Mutations in a nanobody against a DUF2334 domain-containing protein

The target is a DUF2334 domain-containing protein from Actinomycetota.

Target sequence: MTTVAADRVAVTLHDITPSSFGRIALVRDWLDDLGVERATLLVVPASDLHPLQDHSEPLVAWLEERRARGDVIAQQGLRNRCDRRPSRLGRARGGMLGIDPAAEFAYLSPSETSRAVEAGWRILRLAGLEPSGFVAPGYAYTQALHAVLSRRFAWWAGSQRLYGPGSPADGTPLAAPVELGARPAHRCGLLNALRRHRSEPQAGELLRLDLRTGGLDARRDVVAVEQLLGVRHRTAVTLDELELSARPSAA

Starting nanobody, the first parent sequence: QVQLQESGGGLEQAGDSLRLSCAASGLISSRSAMGWFRQAPGKEREFVAYINWRRGYTYYTNSVKGRFTISRDNAKNTVYLQMNSLKPEDTAVYYCARREKNRFGFFSDSYLYWGQGTQVTVSS

Computed backbone of the complex, before any changes:
């Protein structure tokens, strides 16, 4: 039974913090019931003023239990918010100002980028979690961030690319995720995924499902996810398990 | 068969505290969850609080966060809702419920087993 080339699902839980933990644990319990045996858990290392260890004992214990059961831990940014006030030059360059979480790294120098990534990594390591991968808030990468990540992590994921130290500079193609909770527009992606589900499956198809804190508040989104995951068997995989291969090179 | 029986409701003044209990008379799976819902007159039944049975992880609706605490006693098959700093808008029938497998726990139709409800009335 384990030799059949089956469709795959990569479920990624974003925005894991001490404050989001109760909701995330509920979502993860629900995913277990739906047969999602393995998932990627994105932990925000410094969402609060204190390290994870000081006020996060139930979260750390839960993460250790999930890892033991097959989930994997990855680092999500550092604070999941932009703390840097844009400089005059930064405002002119970016057009985006202030508090967008996706701008966490946008205005950092290379040394500031390295410091932020390393600080987050040390926080997670001190908690015993040792992340193998990284995801930038909003999938927003800079050249400096790519360079720093190549020295620390086995992988880091964009919205449509998977990167790693041994892959080409642009990474390898990755299916775009169905995102729940990111913005009001996520419903179109969910409905499109349901329509594709009604087609004949293609061997080895990957469904990516990103769940954020604000997702699943609408009953019809929950039902749609249950239909998507419950109608056809998919092998649950983590982002660690995705192959960083040069597909297809110029041939 | 699971049967749920709430107790502890009553009339309180604003600012007071009240503790609700819900005794279950059947097996509660270690992967199961319990919730409290409430229904005010003329309103839809709304989610209040959730607790994972095995590890005690909790979640609360925003209007009660910081004031209400859900807990459980696995040995007694009982879940509790400690309600502090009561407000008149907390007036409702409170229901204990057990989550149905494969259903997300924020919606009342995801729960298979319900108690009879206990009235909480908070006067100003």
């Amino acid at each position: 039974m384990t030799t059949v080339a089956a469709d795959r699902v990569a479920v990624t839980l974003h925005d894991i913090t001490p404050s989001s933990f109760g909701r995330i644990a509920l979502v993860r319990d629900w995913l277990d019931d739906l047969g999602v045996e393995r998932a990627t858990l994105l932990v925000v290392p410094a969402s609060d003023l204190h390290p994870l260890q000081d006020h996060s004992e139930p979260l750390v214990a839960w993460l250790e239990e999930r890892r033991a059961r097959g989930d994997v831990i990855a680092q999500q940014g550092l604070r999941n918010r932009c703390d840097r006030r844009p400089s005059r030059l930064g405002r002119a360059r970016g057009g985006m100002l202030g508090i967008d979480p996706a701008a966490e790294f946008a205005y950092l120098s290379p040394s500031e980028t390295s410091r932020a990534v390393e600080a987050g990594w040390r926080i997670l390591r001190l908690a015993g979690l040792e992340p193998s991968g990284f995801v930038a808030p909003g999938y927003a990468y800079t050249q400096a961030l790519h360079a720093v990540l190549s020295r620390r992590f086995a992988w880091w994921a964009g919205s449509q690319r998977l990167y790693g130290p041994g892959s080409p500079a642009d990474g390898t193609p990755l299916a775009a995720p169905v995102e729940l909770g990111a913005r009001p527009a996520h419903r179109c992606g969910l409905l499109n995924a349901l329509r594709r589900h009604r087609s004949e499956p293609q061997a080895g198809e990957l469904l990516r499902l990103d769940l954020r804190t604000g997702g699943l508040d609408a009953r019809r989104d929950v039902v749609a996810v249950e239909q998507l995951l419950g109608v056809r068997h998919r092998t649950a995989v983590t982002l660690d398990e995705l192959e960083l291969s040069a597909r297809p090179s110029a041939a | 068969q699971v049967q749920l029986q709430e107790s502890g409701g009553g009339l309180e003044q604003a600012g007071d505290s009240l503790r609700l209990s819900c005794a279950a008379s059947g097996l509660i799976s270690s992967r199961s969850a319990m919730g409290w819902f409430r229904q005010a007159p003329g309103k839809e039944r709304e989610f209040v609080a959730y607790i994972n049975w095995r590890r005690g992880y909790t979640y609360y609706t925003n209007s009660v966060k910081g004031r209400f605490t859900i807990s459980r006693d696995n040995a007694k098959n009982t879940v509790y809702l400690q309600m502090n700093s009561l407000k008149p808008e907390d007036t409702a029938v409170y229901y204990c419920a057990r989550r149905e497998k494969n259903r997300f726990g924020f919606f009342s139709d995801s729960y298979l087993y319900w108690g009879q409800g206990t009235q909480v009335t908070v006067s100003s």

Every structure here is a computed model, and every gain or loss in binding is a structure prediction model's judgment of the interface, not a laboratory measurement.

Could you give me your best estimate of whether Y50Q, R103Y, G105N and F106I together strengthen, weaken or preserve binding to the target? They weaken it greatly, by this estimate. In the parent sequence, Y50 in CDR2 packs against the target's L26 and hydrogen-bonds to its D29, and F106 in CDR3 packs against the target's R23 and L26. R103 and G105, also in CDR3, make only glancing contact. The variant's modelled pose is too uncertain to show what replaces these contacts. Losing the aromatic ring at 50 may contribute, but four mutations arrive together and the blame can't be divided. The parent sequence stays as it is.

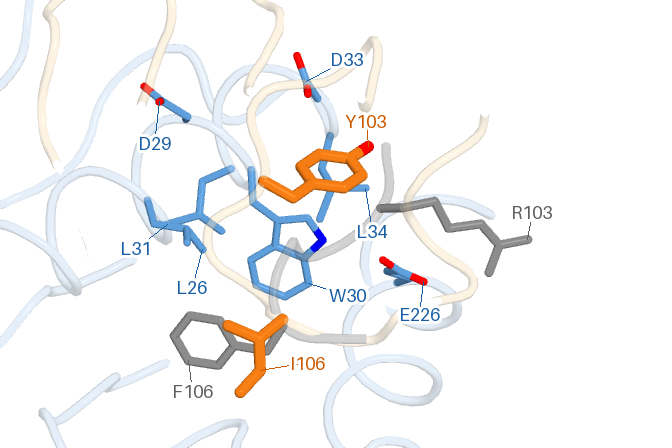
Close-up of R103Y and F106I laid onto the earlier design's pose, with old side chains gray, new ones orange, and the target's L26, D29, W30, L31, D33, L34 and E226 blue. Throughout, dashed lines are the polar contacts of just the one model drawn; some don't hold up in repeat predictions, and the text doesn't count them.

Say what Y50F and Y57I, both in CDR2, do to the interaction with the target. Nothing notable; the interaction is predicted to hold. F50 still packs on the target's L26 but gives up the hydrogen bond to D29. Y57 packs on the target's F21 and W62, while I57 keeps F21 and exchanges W62 for A25. Probably the pair is tolerated because both positions keep nonpolar surface against the target. Neither mutation is carried forward.

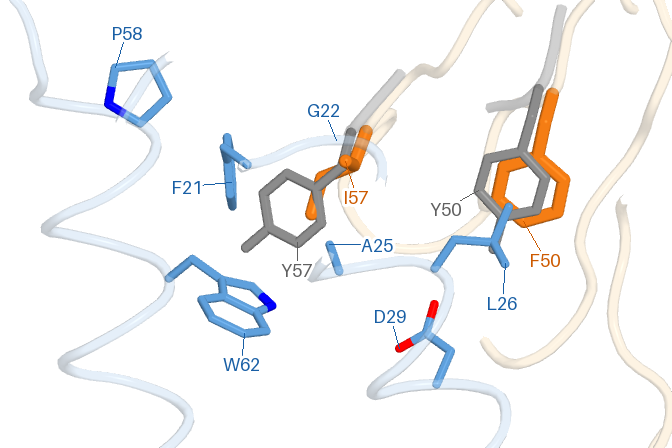
Close-up of Y57I and Y50F with the target's F21, G22, A25, L26, D29, P58 and W62.

After N52Y, Y57N, F104I and F106L, does the binder bind the target more or less avidly? Less avidly, the prediction says. The parent sequence has N52 hydrogen-bonded to the target's D29 and Y57 against F21 and W62. In CDR3, F104 packs on the target's L26, V27, W30, L216 and V222, and F106 on R23 and L26. No trustworthy pose shows the new contacts. One plausible reason is that isoleucine lacks the aromatic ring that F104 places among those mostly nonpolar residues, though the other three mutations may matter as much. The parent sequence is kept.

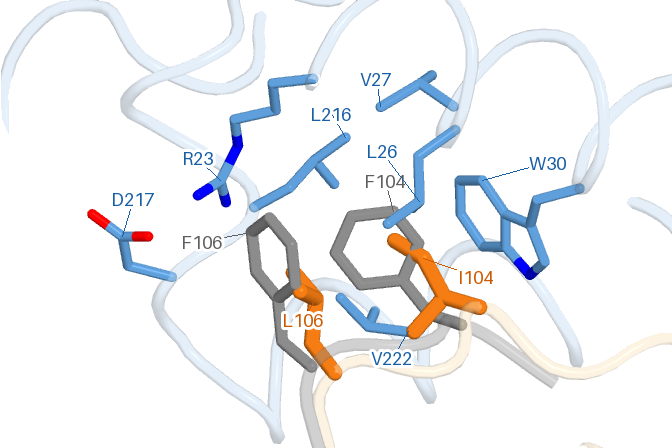
Close-up of F104I and F106L with the target's R23, L26, V27, W30, L216, D217 and V222.

Does the set Y50F, R99K, K101H and F107V hurt the binder's binding? Yes, it is predicted to hurt binding badly. Before the change, Y50 contacts the target's L26 and D29, and R99 in CDR3 forms a salt bridge with D33. K101 only grazes D33, while F107 packs on the target's A218, R219 and V222. The model offers no reliable arrangement for the variant. Valine is smaller than phenylalanine and probably covers less of the target at 107, but nothing here isolates that mutation. All four are dropped.

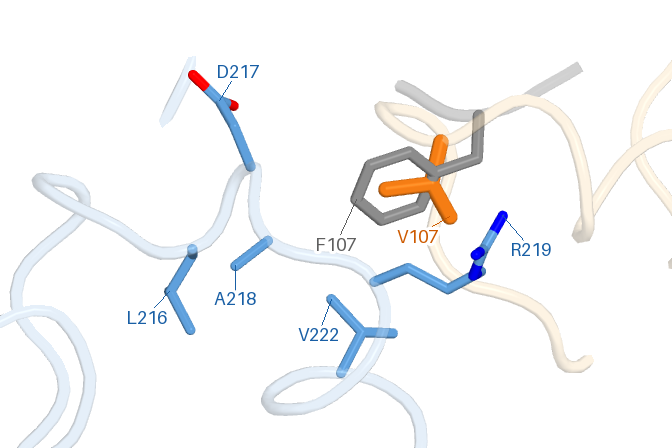
Close-up of F107V with the target's L216, D217, A218, R219 and V222.

Compare the variant carrying R99K and N102G, both in CDR3, with the parent sequence: which binds the target more tightly? The variant, according to the prediction. K99 keeps the salt bridge to the target's D33. N102 packs on D33 through its side chain, whereas G102 reaches the same residue with a backbone hydrogen bond. Elsewhere, the binder's Y59 gains a hydrogen bond to the target's R23 and packing on L26, while R103 comes near the like charge of R219. Keeping a positive charge opposite D33 likely helps the pair succeed, but the gain can't be assigned to either mutation. Both are carried forward into a new parent sequence.

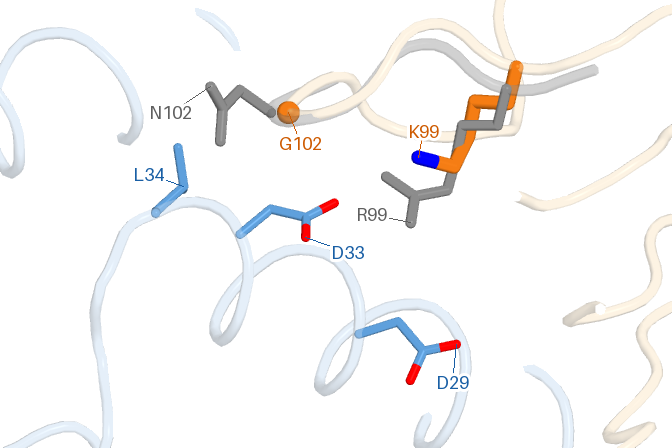
Close-up of N102G and R99K with the target's D29, D33 and L34.

Do R55K, F104Y, G105D and F107V strengthen, weaken or preserve binding? They weaken it severely, by this estimate. R55 in CDR2 has a salt bridge with the target's E65 but also sits near the like charge of R69. F104 packs on the target's L26, V27, W30, L216 and V222, G105 lightly touches L26, and F107 packs on R219 and V222. The variant's contacts can't be read with any confidence. Tyrosine's polar hydroxyl may suit the largely nonpolar surroundings of position 104 poorly, though that remains one suspect among four. The parent sequence is unchanged.

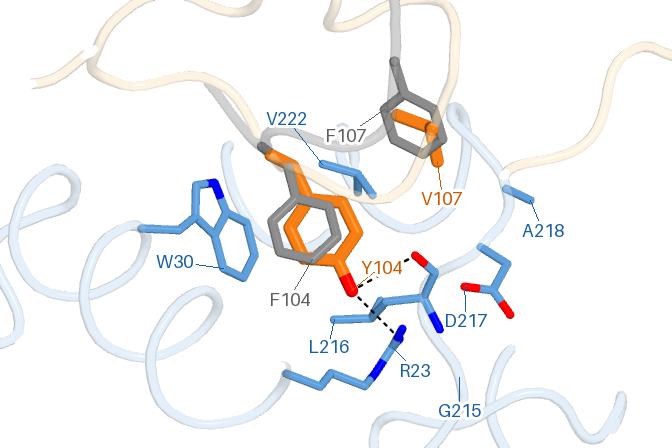
Close-up of F104Y and F107V with the target's R23, W30, G215, L216, D217, A218 and V222.

Say what Y50F, F104M, F107Q and D109V do to the interaction. They loosen it, in the model's judgment. F50 retains L26 but loses the hydrogen bond to D29. M104 keeps the target's L26, V27, W30 and V222 but not L216, which the binder's F106 now reaches. Q107 still packs on R219 and V222 and adds a hydrogen bond to the backbone of D217. D109, in CDR3, has a salt bridge with the target's R219; V109 merely packs there. R103 also no longer sits near R219. Losing the negative charge opposite R219 is a reasonable explanation, though not an isolated one. None of these mutations is kept.

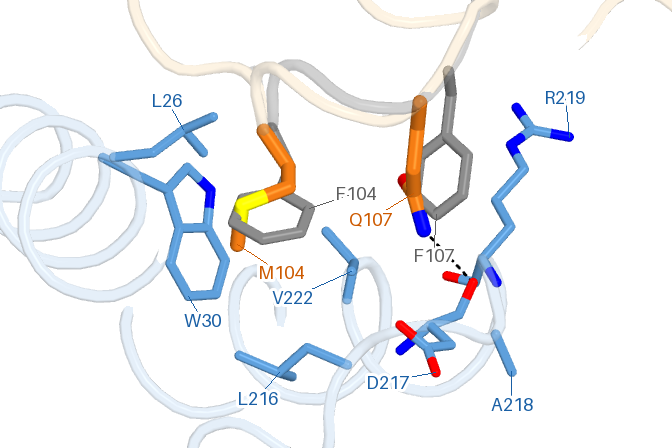
Close-up of F104M and F107Q with the target's L26, W30, L216, D217, A218, R219 and V222.

With Y57F, E100R, K101R and F107Y in place, is the binder more or less avid? More avid, it is predicted. F57 gives up the target's F21 and W62 and a hydrogen bond to E65, keeps A25 and gains L26. Position 100 has no steady target contact before or after. R101 keeps K101's packing on D33 and adds a salt bridge, while Y107 preserves packing on R219 and V222 and adds a hydrogen bond to the backbone of L216. The binder's F104 also gains a backbone hydrogen bond to E226. The added polar contacts in CDR3 may explain the gain, which belongs to the set as a whole. All four mutations enter the parent sequence.

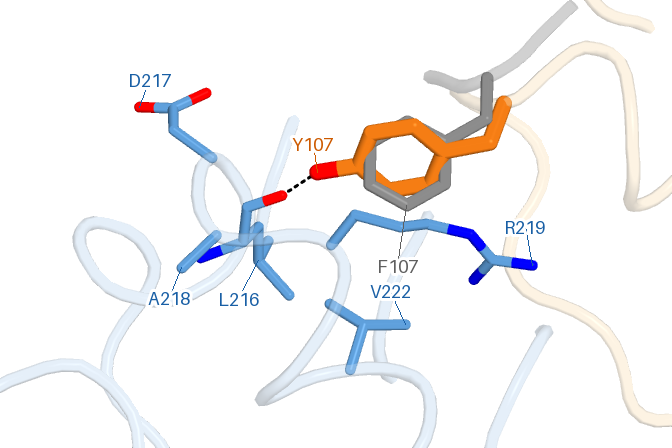
Close-up of F107Y with the target's L216, D217, A218, R219 and V222.

Is binding hurt by Y50F, K99R, R101F and F106A? Yes, the model expects weaker binding. F50 again keeps L26 without the hydrogen bond to D29, and R99 retains the salt bridge to D33. F101 packs on D33 but has no salt bridge. F106 packs on the target's R23, L26 and L216; A106 scarcely reaches L26. The binder's G102 loses its backbone hydrogen bond to D33 and F104 loses L216, although R55 gains polar contacts with D29 and D33 and F57 packs on D29. Removing the positive charge at 101, opposite an acidic residue, is one likely cost. The parent sequence remains in place.

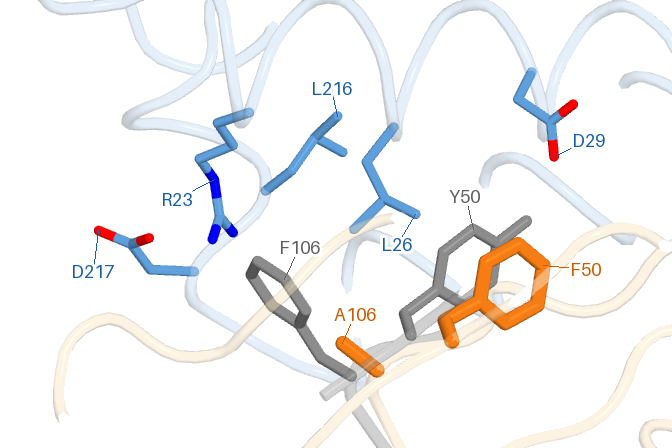
Close-up of F106A and Y50F with the target's R23, L26, D29, L216 and D217.

Set the variant with R55Y, F57I, F106W and Y107N beside the parent sequence: which holds the target more tightly? The parent sequence does, by a wide predicted margin. Here R55 has only the nearby like charge of R69, F57 packs on the target's A25 and L26, and F106 covers R23, L26 and L216. Y107 packs on R219 and V222 and hydrogen-bonds to the backbone of L216. The replacements have no dependable pose. Asparagine at 107 is smaller and has no aromatic ring, a plausible handicap, but the other mutations can't be cleared. The whole set is set aside.

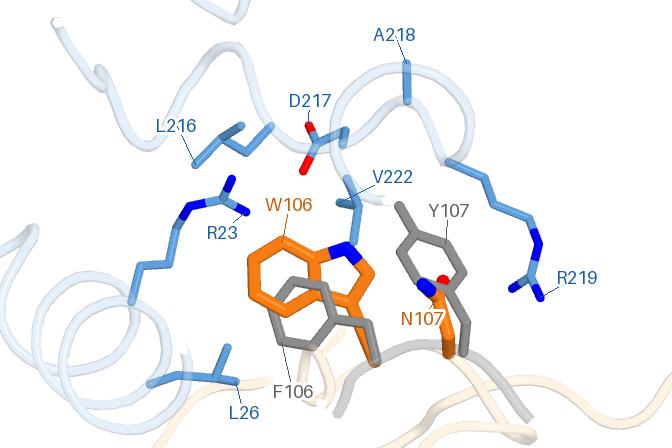
Close-up of F106W and Y107N with the target's R23, L26, L216, D217, A218, R219 and V222.

What is your best estimate for F57Y with K99A: stronger, weaker or preserved binding? Much weaker, by this estimate. Y57 regains the target's F21 and W62 and the hydrogen bond to E65, keeps A25 and loses L26. K99 has a salt bridge with D33, but A99 has no steady target contact. Elsewhere, R55 packs on E65 and Y107 adds a hydrogen bond to the backbone of D217. Since Y57 brings contacts of its own, the lost positive charge at 99 is the likelier cause, though the two mutations are not separated. Neither is carried forward.

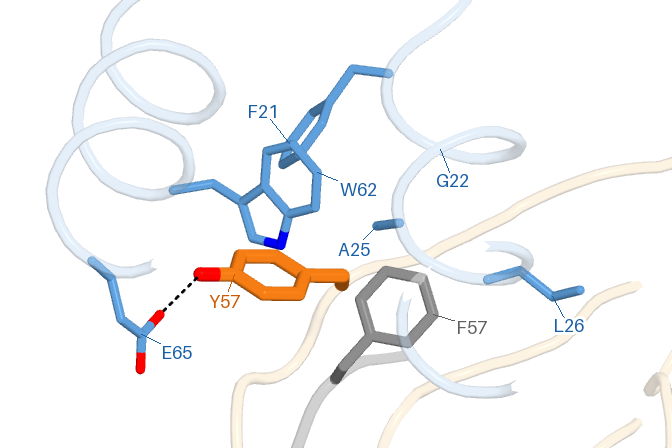
Close-up of F57Y with the target's F21, G22, A25, L26, W62 and E65.

What do N52I, Y59F, R101G and G102P do to the interaction? They loosen it drastically, according to the model. N52 hydrogen-bonds to the target's D29 and packs on it, and Y59 in CDR2 packs on G22, R23 and L26. R101 packs on and forms a salt bridge with D33, while G102 makes backbone hydrogen bonds to W30 and D33. What the variant does instead is unclear from its pose. Isoleucine's side chain can't hydrogen-bond to D29 as asparagine's does, which may account for part of the loss. The parent sequence stands.

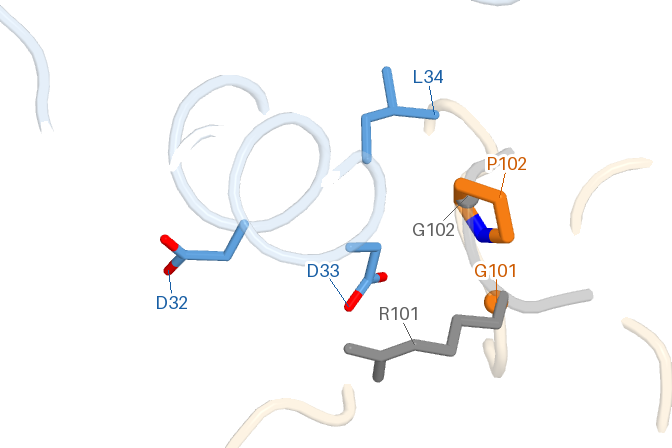
Close-up of G102P and R101G with the target's D32, D33 and L34.

Do R31E, G105P, F106I and S108V leave the binder more or less avid? More avid, on this prediction. Position 31 in CDR1 and position 108 in CDR3 lack steady target contact before and after. P105 newly packs on the target's L26, while I106 only brushes R23 and L26 and loses L216. The binder's F57 gains D29, F104 exchanges L216 for R23, and Y59 loses R23. Proline's nonpolar surface against L26 may help offset the contact lost at 106, but the credit stays shared. All four mutations are carried forward.

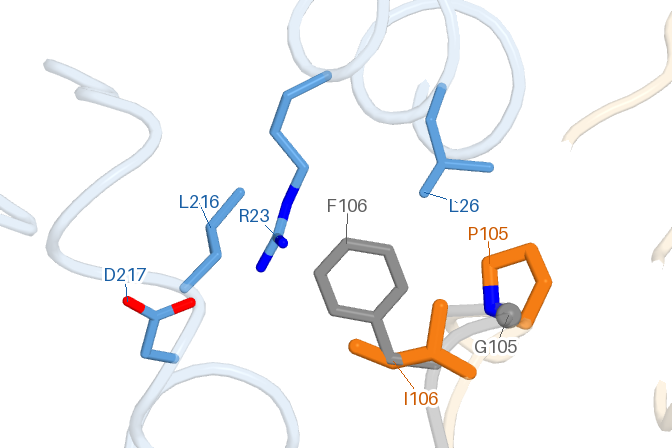
Close-up of F106I and G105P with the target's R23, L26, L216 and D217.

Does adding S29F in CDR1 and R54N in CDR2 hurt binding? No, predicted binding is essentially unchanged. Neither position has steady contact with the target, before or after, which probably explains the flat result. The one listed difference is elsewhere: the binder's R55 loses its salt bridge with the target's D32. The parent sequence keeps S29 and R54.

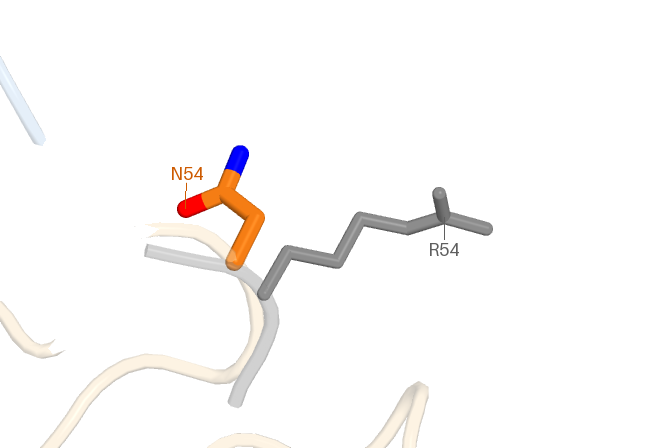
Close-up of R54N, with no target residue near enough to be drawn.

Between the variant with R101K and P105G and the parent sequence, which binds more tightly? The parent sequence, the model predicts. Both R101 and K101 make only marginal contact with the target's D33. P105 packs on L26, whereas G105 has no steady contact. The loss comes even though R55 gains a salt bridge with E65 and Y59 regains packing on R23. With the charge at 101 preserved, the missing nonpolar contact at 105 is the likelier reason. Both mutations are dropped.

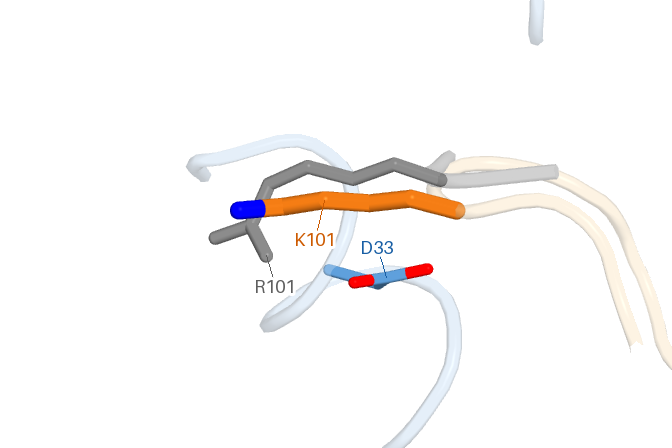
Close-up of R101K with the target's D33.

Would Y50R, Y59F, R101L and G102I strengthen, weaken or preserve binding? They would weaken it greatly, by this estimate. Y50 hydrogen-bonds to the target's D29, Y59 packs on G22 and L26, and R101 lightly touches D33. G102 makes backbone hydrogen bonds to W30 and D33. The model settles on no credible pose for the variant. Isoleucine's bulk may disturb the close backbone contact at 102, but the set offers other possible causes. The parent sequence is retained.

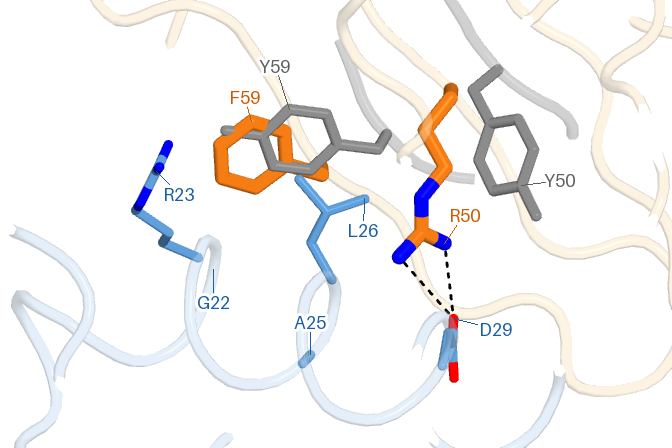
Close-up of Y59F and Y50R with the target's G22, R23, A25, L26 and D29.

How do R55Y, K99R, F104V and I106M affect the interaction? They loosen it markedly, the model suggests. R55 has salt bridges with the target's D29 and D32, despite the like charge of R69 nearby, and K99 has one with D33. F104 packs on R23, L26, V27, W30 and V222 and makes a backbone hydrogen bond to E226, while I106 touches R23 and L26 only lightly. The new contacts can't be judged. Valine is smaller than phenylalanine and has no ring, so position 104 is a likely weak point, though not a proven one. None of the four is kept.

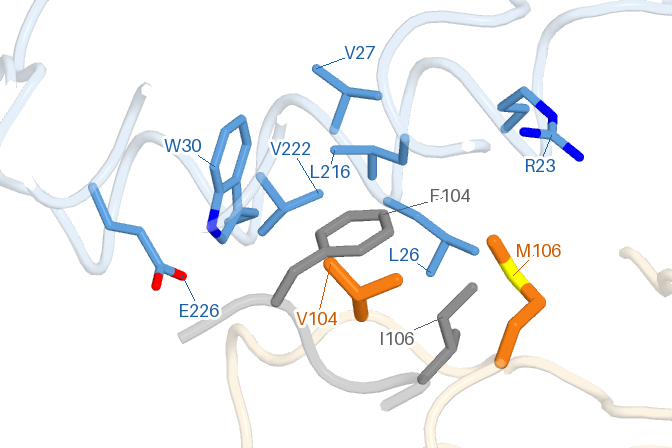
Close-up of F104V and I106M with the target's R23, L26, V27, W30, L216, V222 and E226.

The overall best is therefore the parent sequence established with R31E, G105P, F106I and S108V, which also carries the mutations kept before them. It is predicted to bind far better than the starting nanobody.

Final sequence: QVQLQESGGGLEQAGDSLRLSCAASGLISSESAMGWFRQAPGKEREFVAYINWRRGFTYYTNSVKGRFTISRDNAKNTVYLQMNSLKPEDTAVYYCARKRRGRFPIYVDSYLYWGQGTQVTVSS

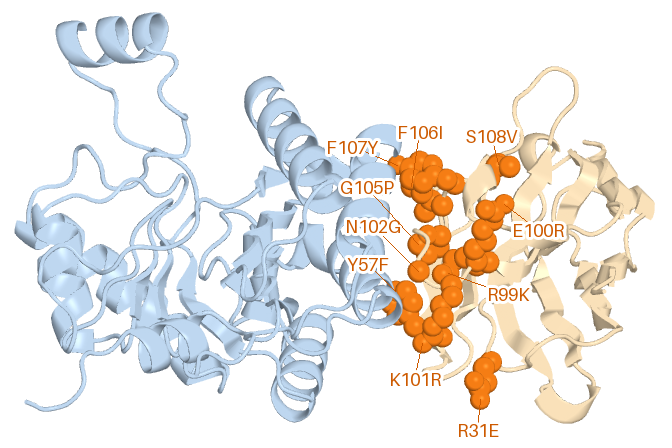
The whole final complex, with the target pale blue, the binder pale orange, and the side chains that differ from the start shown as orange spheres.

What does this target want from a binder? The predictions favor a large, nonpolar aromatic at 104, facing L26, V27, W30 and V222: isoleucine, tyrosine, methionine and valine all appear only in weaker sets. Position 107 favors an aromatic too, and tyrosine fits there with a hydrogen bond to the backbone of L216; valine, glutamine and asparagine do not fare well. Opposite D33, position 99 wants a positive charge, lysine or arginine, and 101 appears to prefer one. Glycine suits 102, where proline and isoleucine accompany large losses. D109 pairs with R219, and the only replacement tried, valine, comes with a loss.

In CDR2, N52 serves D29, and position 50 seems to want an aromatic. Position 57 accepts tyrosine, phenylalanine or, in one pairing, isoleucine. Proline at 105 looks useful against L26, while 106 remains unsettled, since isoleucine appears in both a stronger and a weaker set. It is best to avoid stripping charge near D33 or shrinking the aromatics at 104 and 107. Most mutations were tested in company, so these remain leanings, not rules.